The target was the YorD domain-containing protein of bacteriophage SP-beta.

Target sequence: MNKALAIKQLYPNAELGKDYSVRDDGEGQFIDKWSLDDPMPSDEALAAAWQEYLKLNNEKPMSQVDTQLLLIGEQLAQEKIARQQSDRMNAMLGQQIAEMKIEILQLKGGVTDES

Starting nanobody, numbered sequentially along the chain: QWQLVESGGGLVQAGGSLRLSCTASGFTFSDHRMGWYRQTAGNEREWVAFILYIGSTQYADSVKGRFTISRDNAKNTVYLQMNSLKPEDTAVYYCATRDPYRSPGDKYWGQGTPVTVSS

Here is the predicted structure of the unmutated complex.
């Protein structure tokens, strides 16, 4: 059973890491953060929600660890790639602007560009 | 479009029983979690009972063993059976839900049904 997905089945609008958190210190999964104002679900409720999740999503069965890692990893990777691309584009534009300024100064020969 | 309508409140002597009903319309009742809350004058609304869409229930300590929440998805109705009523149970009782697909902070309330328990 994946408790993080079972909670998401009960609370589809809750965000892992923000509204709740699930941890496994080697002795099984437990809820270590619950920020919703609803009562925290019992283990029986989580088991029932997990069975409902499996019924609705049986075409993609994944381990609880794989599922959590996939969701978090995909979001982080996409954000990092987008940030890297933006940073590279800004650096390239900055270099092009600096080169154009030098060329403009060389063509003008020190004469002021009066309108 | 969305409605929650409570009924079944009234005046009852201590030790008596009441059954509250809350009928929903305008949304898919079977995927919504439902709660009962109560409010006395000058106080914040107090959580009383909760039922998840899968049928699991939870209760506030003050009503545990005396109150029972249930649901009938075919009738779009949630119930609160209140037994062994005490004067401290006097309040306006509200049913409430949240849209499971919108912000967790957005809660929808009925208009309330008053309950008075005389000593």
């Amino acid at each position: 059973m994946n408790k993080a997905l079972a909670i998401k089945q009960l609370y589809p609008n809750a965000e892992l890491g923000k509204d709740y958190s699930v941890r496994d210190d080697g002795e099984g999964q437990f809820i270590d953060k619950w920020s919703l104002d609803d009562p925290m679900p019992s283990d029986e409720a989580l088991a029932a929600a997990w069975q409902e999740y499996l019924k609705l999503n049986n075409e993609k069965p994944m381990s609880q660890v794989d599922t959590q890692l996939l969701l978090i990893g995909e979001q982080l990777a996409q954000e990092k790639i987008a940030r890297q691309q933006s940073d590279r584009m800004n650096a390239m534009l900055g270099q092009q602007i600096a080169e154009m300024k030098i060329e403009i100064l060389q063509l003008k020969g020190g004469v002021t560009d009066e309108s | 479009q969305w409605q929650l309508v409570e009924s079944g409140g009234g005046l009852v002597q201590a030790g008596g029983s009441l059954r509250l009903s809350c009928t929903a319309s305008g949304f898919t009742f079977s995927d919504h979690r439902m709660g009962w809350y109560r409010q006395t004058a000058g106080n914040e609304r107090e959580w009383v009972a909760f039922i998840l869409y899968i049928g699991s229930t939870q209760y506030a300590d003050s009503v545990k063993g005396r109150f029972t929440i249930s649901r009938d998805n075919a009738k779009n109705t949630v119930y609160l059976q209140m037994n062994s009523l005490k004067p401290e149970d006097t309040a306006v009782y509200y049913c409430a839900t949240r849209d499971p697909y919108r912000s967790p902070g957005d809660k929808y309330w009925g208009q309330g049904t008053p309950v008075t328990v005389s000593s």

All structures and effects on binding were predicted from computer models, not measured.

The first design, L52Y in CDR2, was expected to enhance affinity over the starting nanobody. Leucine had rested against target L10 alone, whereas tyrosine also reached Y11 and A45. The larger ring probably filled this hydrophobic patch better, although the binder's Y101 lost contact with target P12. This design became the incumbent, the best so far and the base for further substitutions.

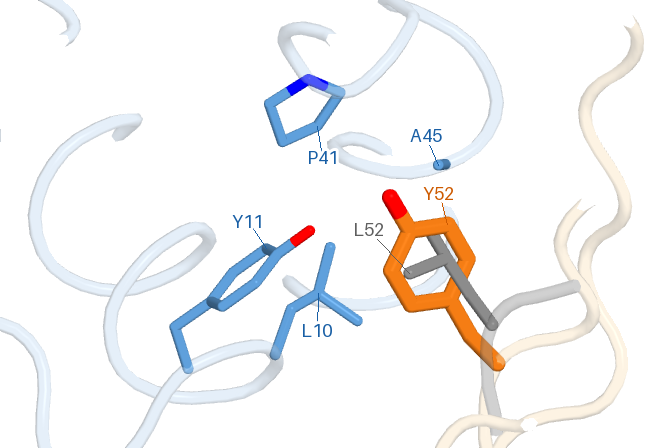
L52Y beside target L10, Y11, P41 and A45, with the old side chain in gray, the new one in orange and target residues in blue. In every panel, a dashed line is a polar contact in that particular model; the text goes by what most predictions agree on, which may be fewer bonds.

R33Y, in CDR1, came out behind the incumbent in the prediction. Arginine had formed a hydrogen bond with target Y11 and a salt bridge with D38. The variant could not be placed reliably on the target, but a rigid ring may have been too bulky here.

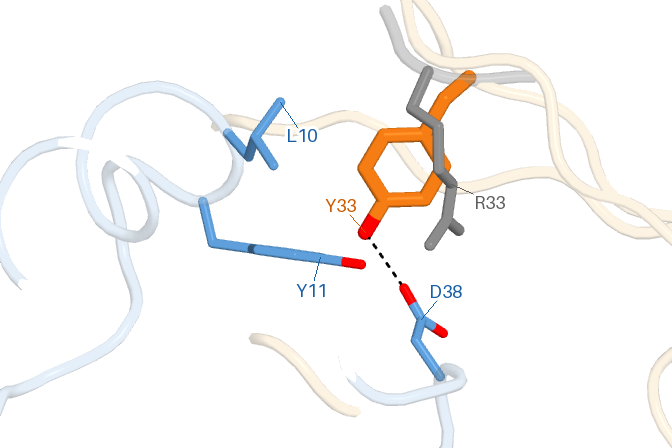
R33Y near target L10, Y11 and D38.

Q58F/P104H was expected to reduce affinity sharply. In CDR2, Q58 had hydrogen-bonded to the backbone of target M40 and S42, while P104 in CDR3 had lain against target N13 and L36. Phenylalanine cannot make those hydrogen bonds, but the modelled complex was uncertain and either substitution could have been responsible.

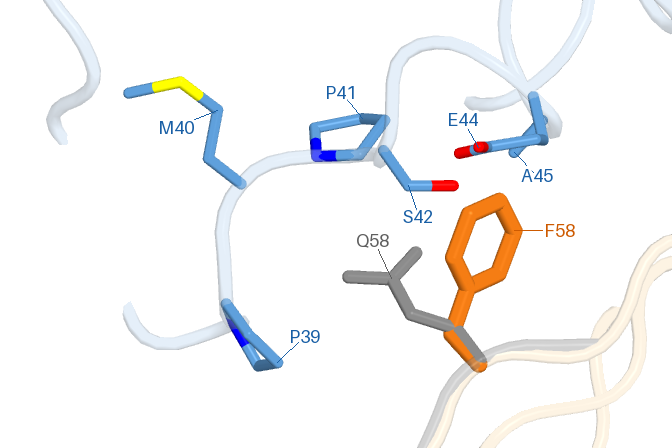
Q58F overlaid on the incumbent's pose, beside target P39 to S42.

Q58I/R102Y fell behind in the prediction. Isoleucine removed the amide that had bonded to the target backbone. The binder's R102 had reached target N13 through its own backbone, which tyrosine could in principle also do. No dependable binding arrangement emerged, and the two effects could not be separated.

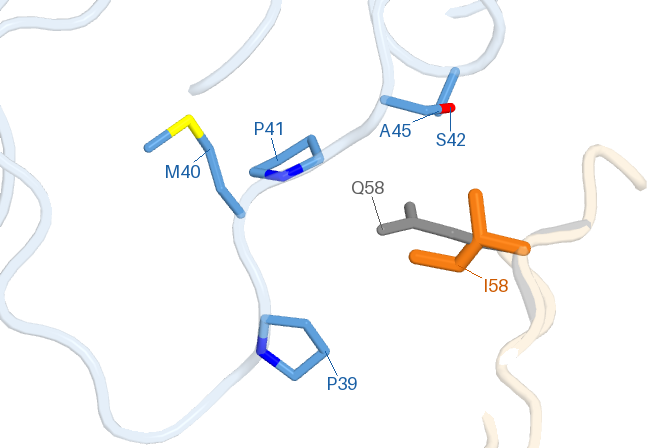
Q58I overlaid on the incumbent's pose, near target M40, P41 and S42.

For Y52K/S56T, both in CDR2, a large reduction in affinity was expected. Y52 had covered target L10, Y11 and A45, and the binder's S56 had also touched that alanine. The new contacts were uncertain. A charge on this largely nonpolar surface was a plausible cost, though threonine may have contributed.

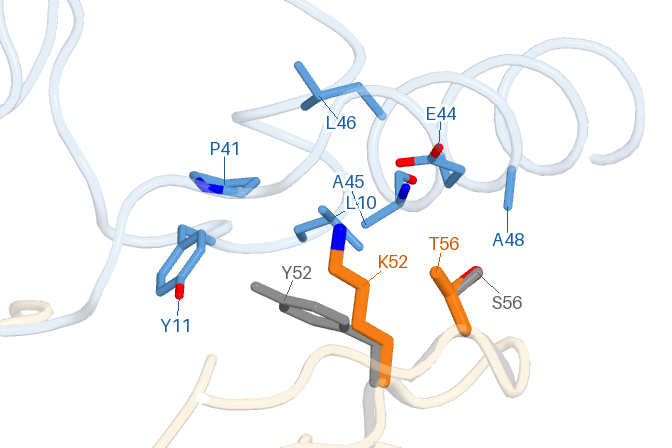
Y52K/S56T superimposed on the incumbent's pose, with target L10, Y11 and A45.

The prediction put D99Q, in CDR3, behind the incumbent. Both residues hydrogen-bonded to target N13 through their backbone. Nearby, the binder's Y101 gained a backbone bond to the same asparagine, and its R98 lost contact with target Y11. These small shifts did not clearly explain the result.

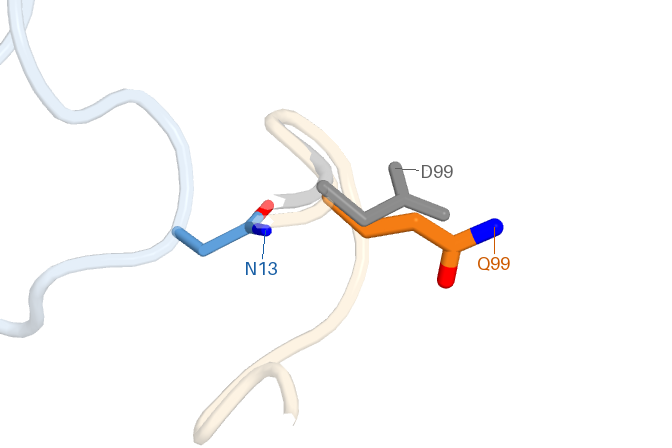
D99Q next to target N13.

Y52R was expected to reduce affinity greatly. It gave up the ring that had lain against target L10, Y11 and A45, and the model settled on no clear placement. Since this substitution came alone, it strengthened the inference that a flexible, positively charged side chain suited the patch poorly.

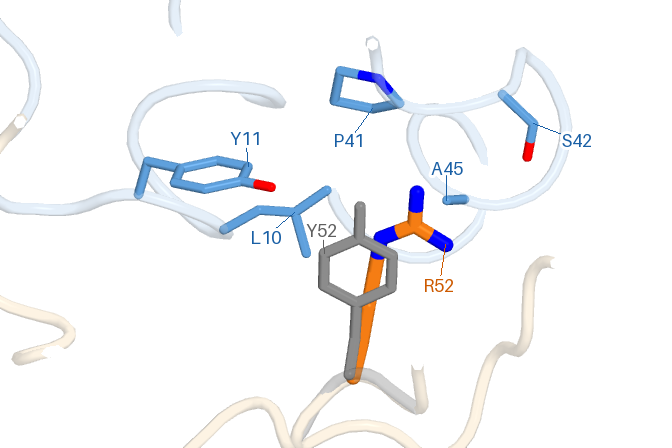
Y52R laid onto the incumbent's pose, among target L10, Y11, P41 and A45.

With P100W in CDR3, predicted affinity stayed about the same. Tryptophan kept proline's contact with target P12 and its backbone bond to N13, and added packing against Y11 and N13. The binder's R98 meanwhile lost its contact with target Y11, perhaps offsetting the gain. The incumbent was retained.

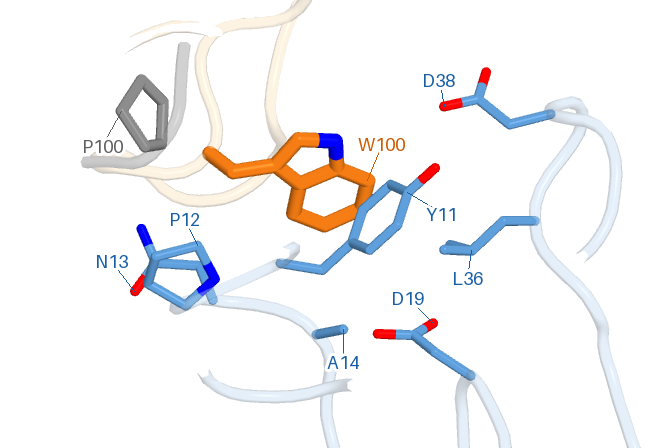
P100W with target Y11, P12 and N13.

F50R, in CDR2, landed far behind in the prediction. Phenylalanine had lain against target D38 and P39, and the variant's contacts could not be established. Arginine might have paired with the aspartate, but the result suggested that a flat, nonpolar face against this loop mattered more.

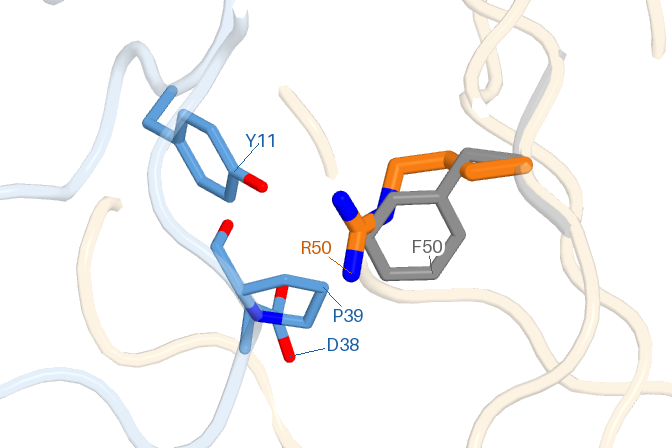
F50R superimposed on the incumbent's pose, near target Y11, D38 and P39.

Y53N, in CDR2, came out behind in the prediction. Tyrosine had hydrogen-bonded to target Q9 and packed against Q9 and E52, while asparagine only grazed Q9 and L10. It was probably too short to span these helical residues.

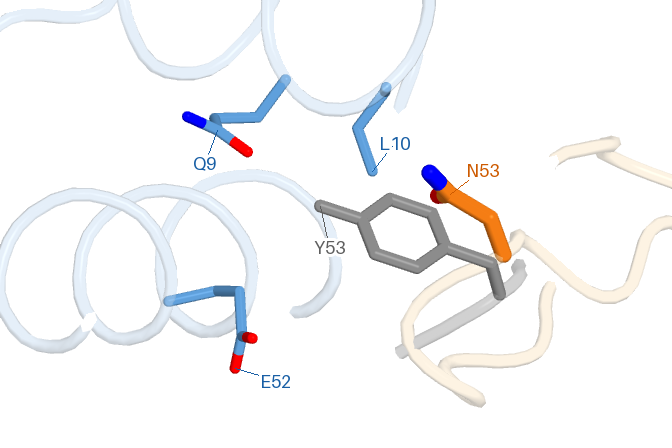
Y53N facing target Q9, L10 and E52.

Y52H was expected to reduce affinity. Its contacts could not be modelled with confidence, but histidine's smaller, more polar ring may have covered target L10, Y11 and A45 less well than tyrosine. Aromatic character alone did not appear sufficient.

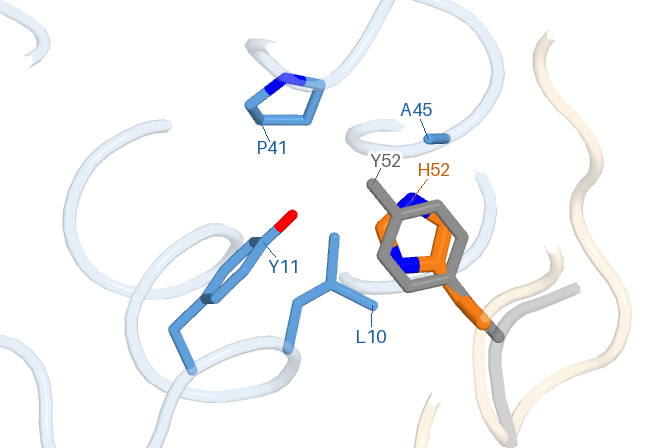
Y52H beside target L10, Y11, P41 and A45.

R33N came out far ahead in the prediction. Asparagine exchanged arginine's bonds to target Y11 and D38 for a hydrogen bond to the backbone of L10. Elsewhere, the binder's Y52 gained contact with target P41, and its P100 made a bond between backbones with target N13. A compact polar residue may have let the surfaces fit more closely than arginine or tyrosine allowed, outweighing the lost salt bridge. The new incumbent carried R33N/L52Y.

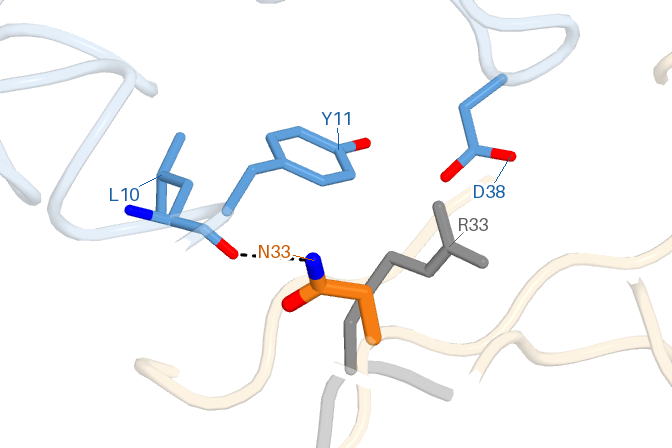
R33N near target L10, Y11 and D38.

With Q58N, a reduction in affinity was expected. Glutamine had hydrogen-bonded to the backbone of target M40 and S42 and to the S42 side chain, while resting against P41. Asparagine, one carbon shorter, only brushed these residues, suggesting that the amide needed glutamine's full reach.

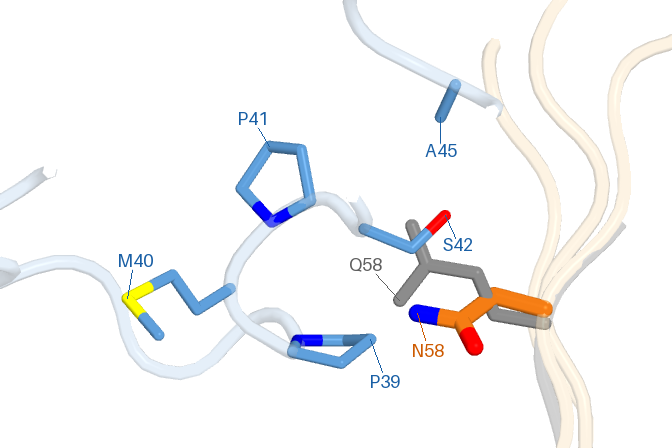
Q58N alongside target M40, P41 and S42.

P100Q/K107T, both in CDR3, was expected to enhance affinity. Glutamine gave up proline's backbone bond to target N13, but bonded to the backbone of L10 and packed against Y11. Threonine lost lysine's salt bridges to target D37 and D38. The binder's R98 lost its bridges to them too, instead bonding to target N13 and lying against L36 and D38. The new contacts may have outweighed the charge pairs, though neither substitution could be credited alone. Both joined the incumbent.

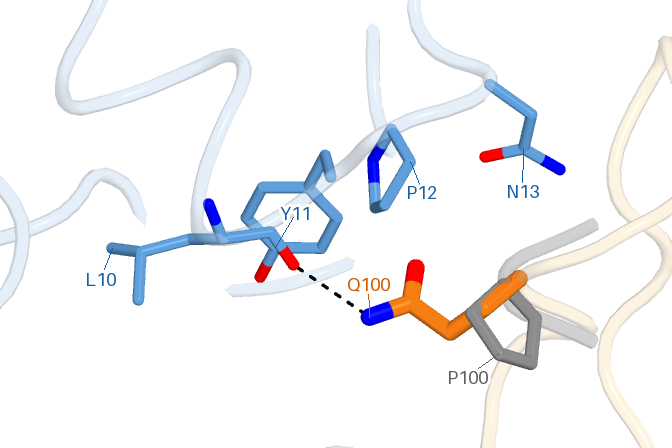
P100Q with target L10, Y11, P12 and N13.

The prediction placed F50Y/Q100Y behind the incumbent. Both tyrosines hydrogen-bonded to target D38, and Y50 kept the old ring's packing. However, position 100 lost its bond to the target L10 backbone, and the binder's Y52 and R98 lost contacts with target P41 and N13, respectively. The added bonds apparently did not compensate, but either substitution could have been the cause.

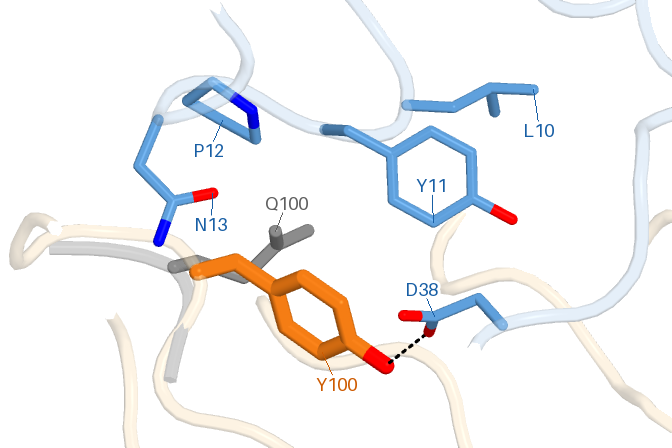
Q100Y among target L10, Y11, N13 and D38.

Y52L, a return to the starting residue, was expected to reduce affinity greatly. Leucine still touched target L10 and A45 but no longer reached Y11 or P41, and the binder's Q58 lost a hydrogen bond to target S42. This supported the inference that the patch called for tyrosine's breadth as well as a nonpolar surface.

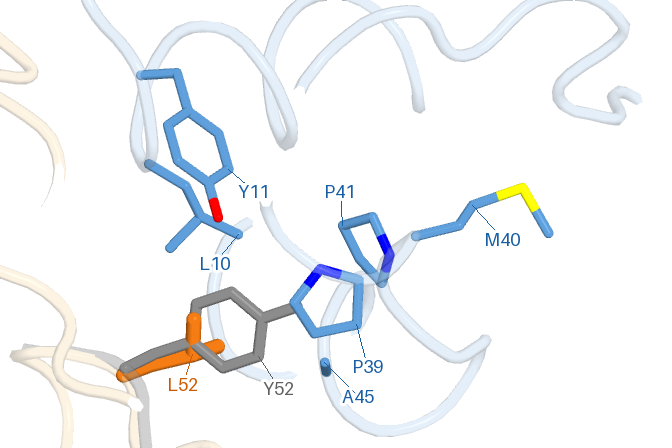
Y52L beside target L10, Y11, P41 and A45.

D31I/Q100P finished far behind in the prediction. Position 31, in CDR1, made no consistent target contact with either side chain. Proline lost glutamine's contacts with target L10 and Y11, and the binder's R98 traded its bond to target N13 for salt bridges with D37 and D38. Losing glutamine was a plausible cause, though an indirect effect of D31I could not be excluded.

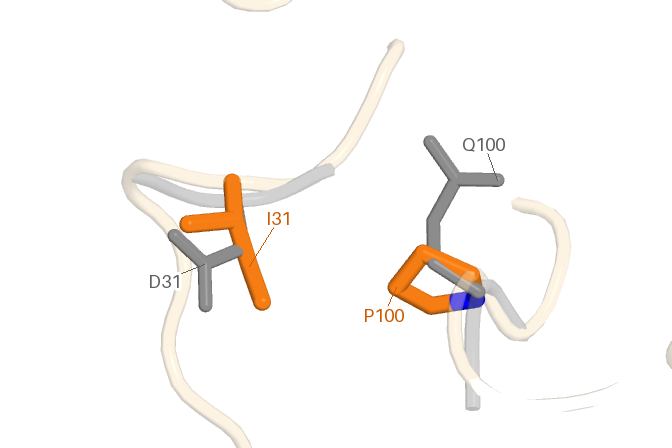
D31I/Q100P, with the incumbent laid onto the new pose and no target residue near enough to be drawn.

For G105Q, in CDR3, a steep reduction in affinity was expected. Glycine had only skimmed target N13, whereas glutamine hydrogen-bonded to D19 and S35, gains that did not explain the result. The binder's R98 lost its bond to target N13, and the loop may have relied on glycine's backbone flexibility.

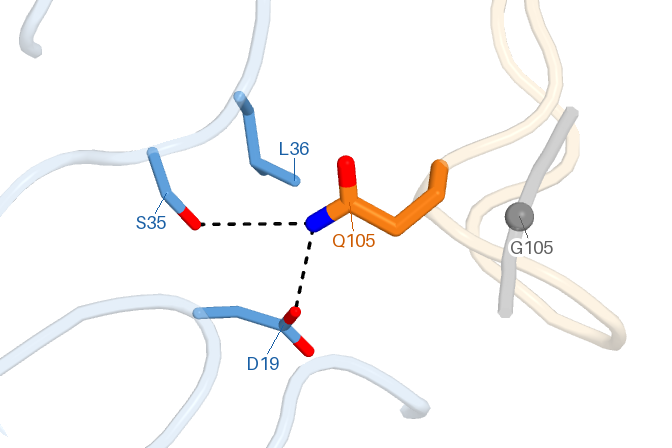
G105Q near target D19, S35 and L36, with the incumbent laid onto the new pose.

S56I/T107K came out about level in the prediction. Isoleucine extended serine's contact with target A45 to E44 and A48. Lysine restored salt bridges to target D37 and D38, while the binder's R98 lost its bond to target N13. The effects may have been small or may have cancelled, and the incumbent stayed.

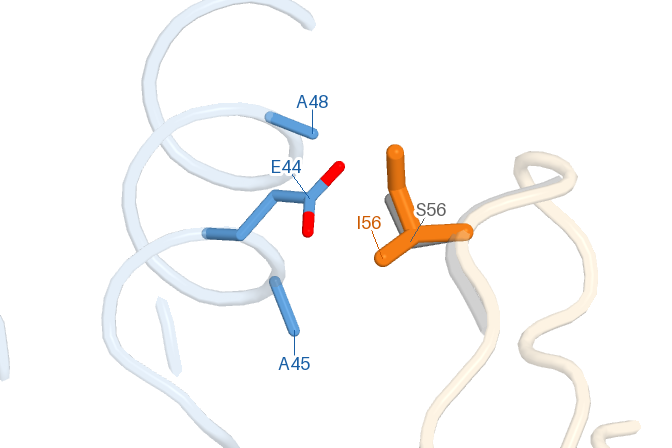
S56I facing target E44, A45 and A48.

The best design overall was R33N/L52Y/P100Q/K107T, which came out far ahead of the starting nanobody in the prediction and had a confidently modelled interface.

Final sequence: QWQLVESGGGLVQAGGSLRLSCTASGFTFSDHNMGWYRQTAGNEREWVAFIYYIGSTQYADSVKGRFTISRDNAKNTVYLQMNSLKPEDTAVYYCATRDQYRSPGDTYWGQGTPVTVSS

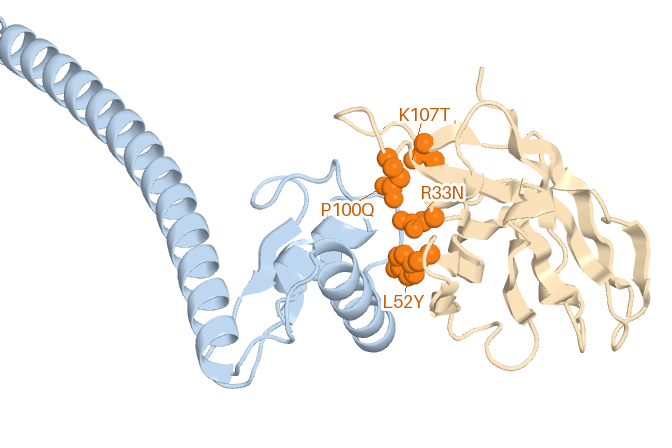
The final complex, with the target in pale blue, the binder in pale orange and the R33N/L52Y/P100Q/K107T side chains as orange spheres.

The predictions favored an aromatic CDR2, with Y52 covering target L10, Y11, P41 and A45, F50 against target D38 and P39, and Y53 reaching target Q9. The binder's W47 and I54 added nonpolar contacts but were never varied. Around this core, they favored neutral amides of suitable length to bond to the target backbone: N33 and Q100 to L10, and Q58 to M40 and S42. In CDR3, where R98 and the loop's backbone held target N13, keeping D99 and G105 was preferred.

They disfavored positive charge at binder positions 50 and 52, smaller side chains at 52, 53 and 58, and bulky ones at 33. Salt bridges to target D37 and D38 appeared dispensable, and extra contacts alone did not reliably enhance predicted affinity.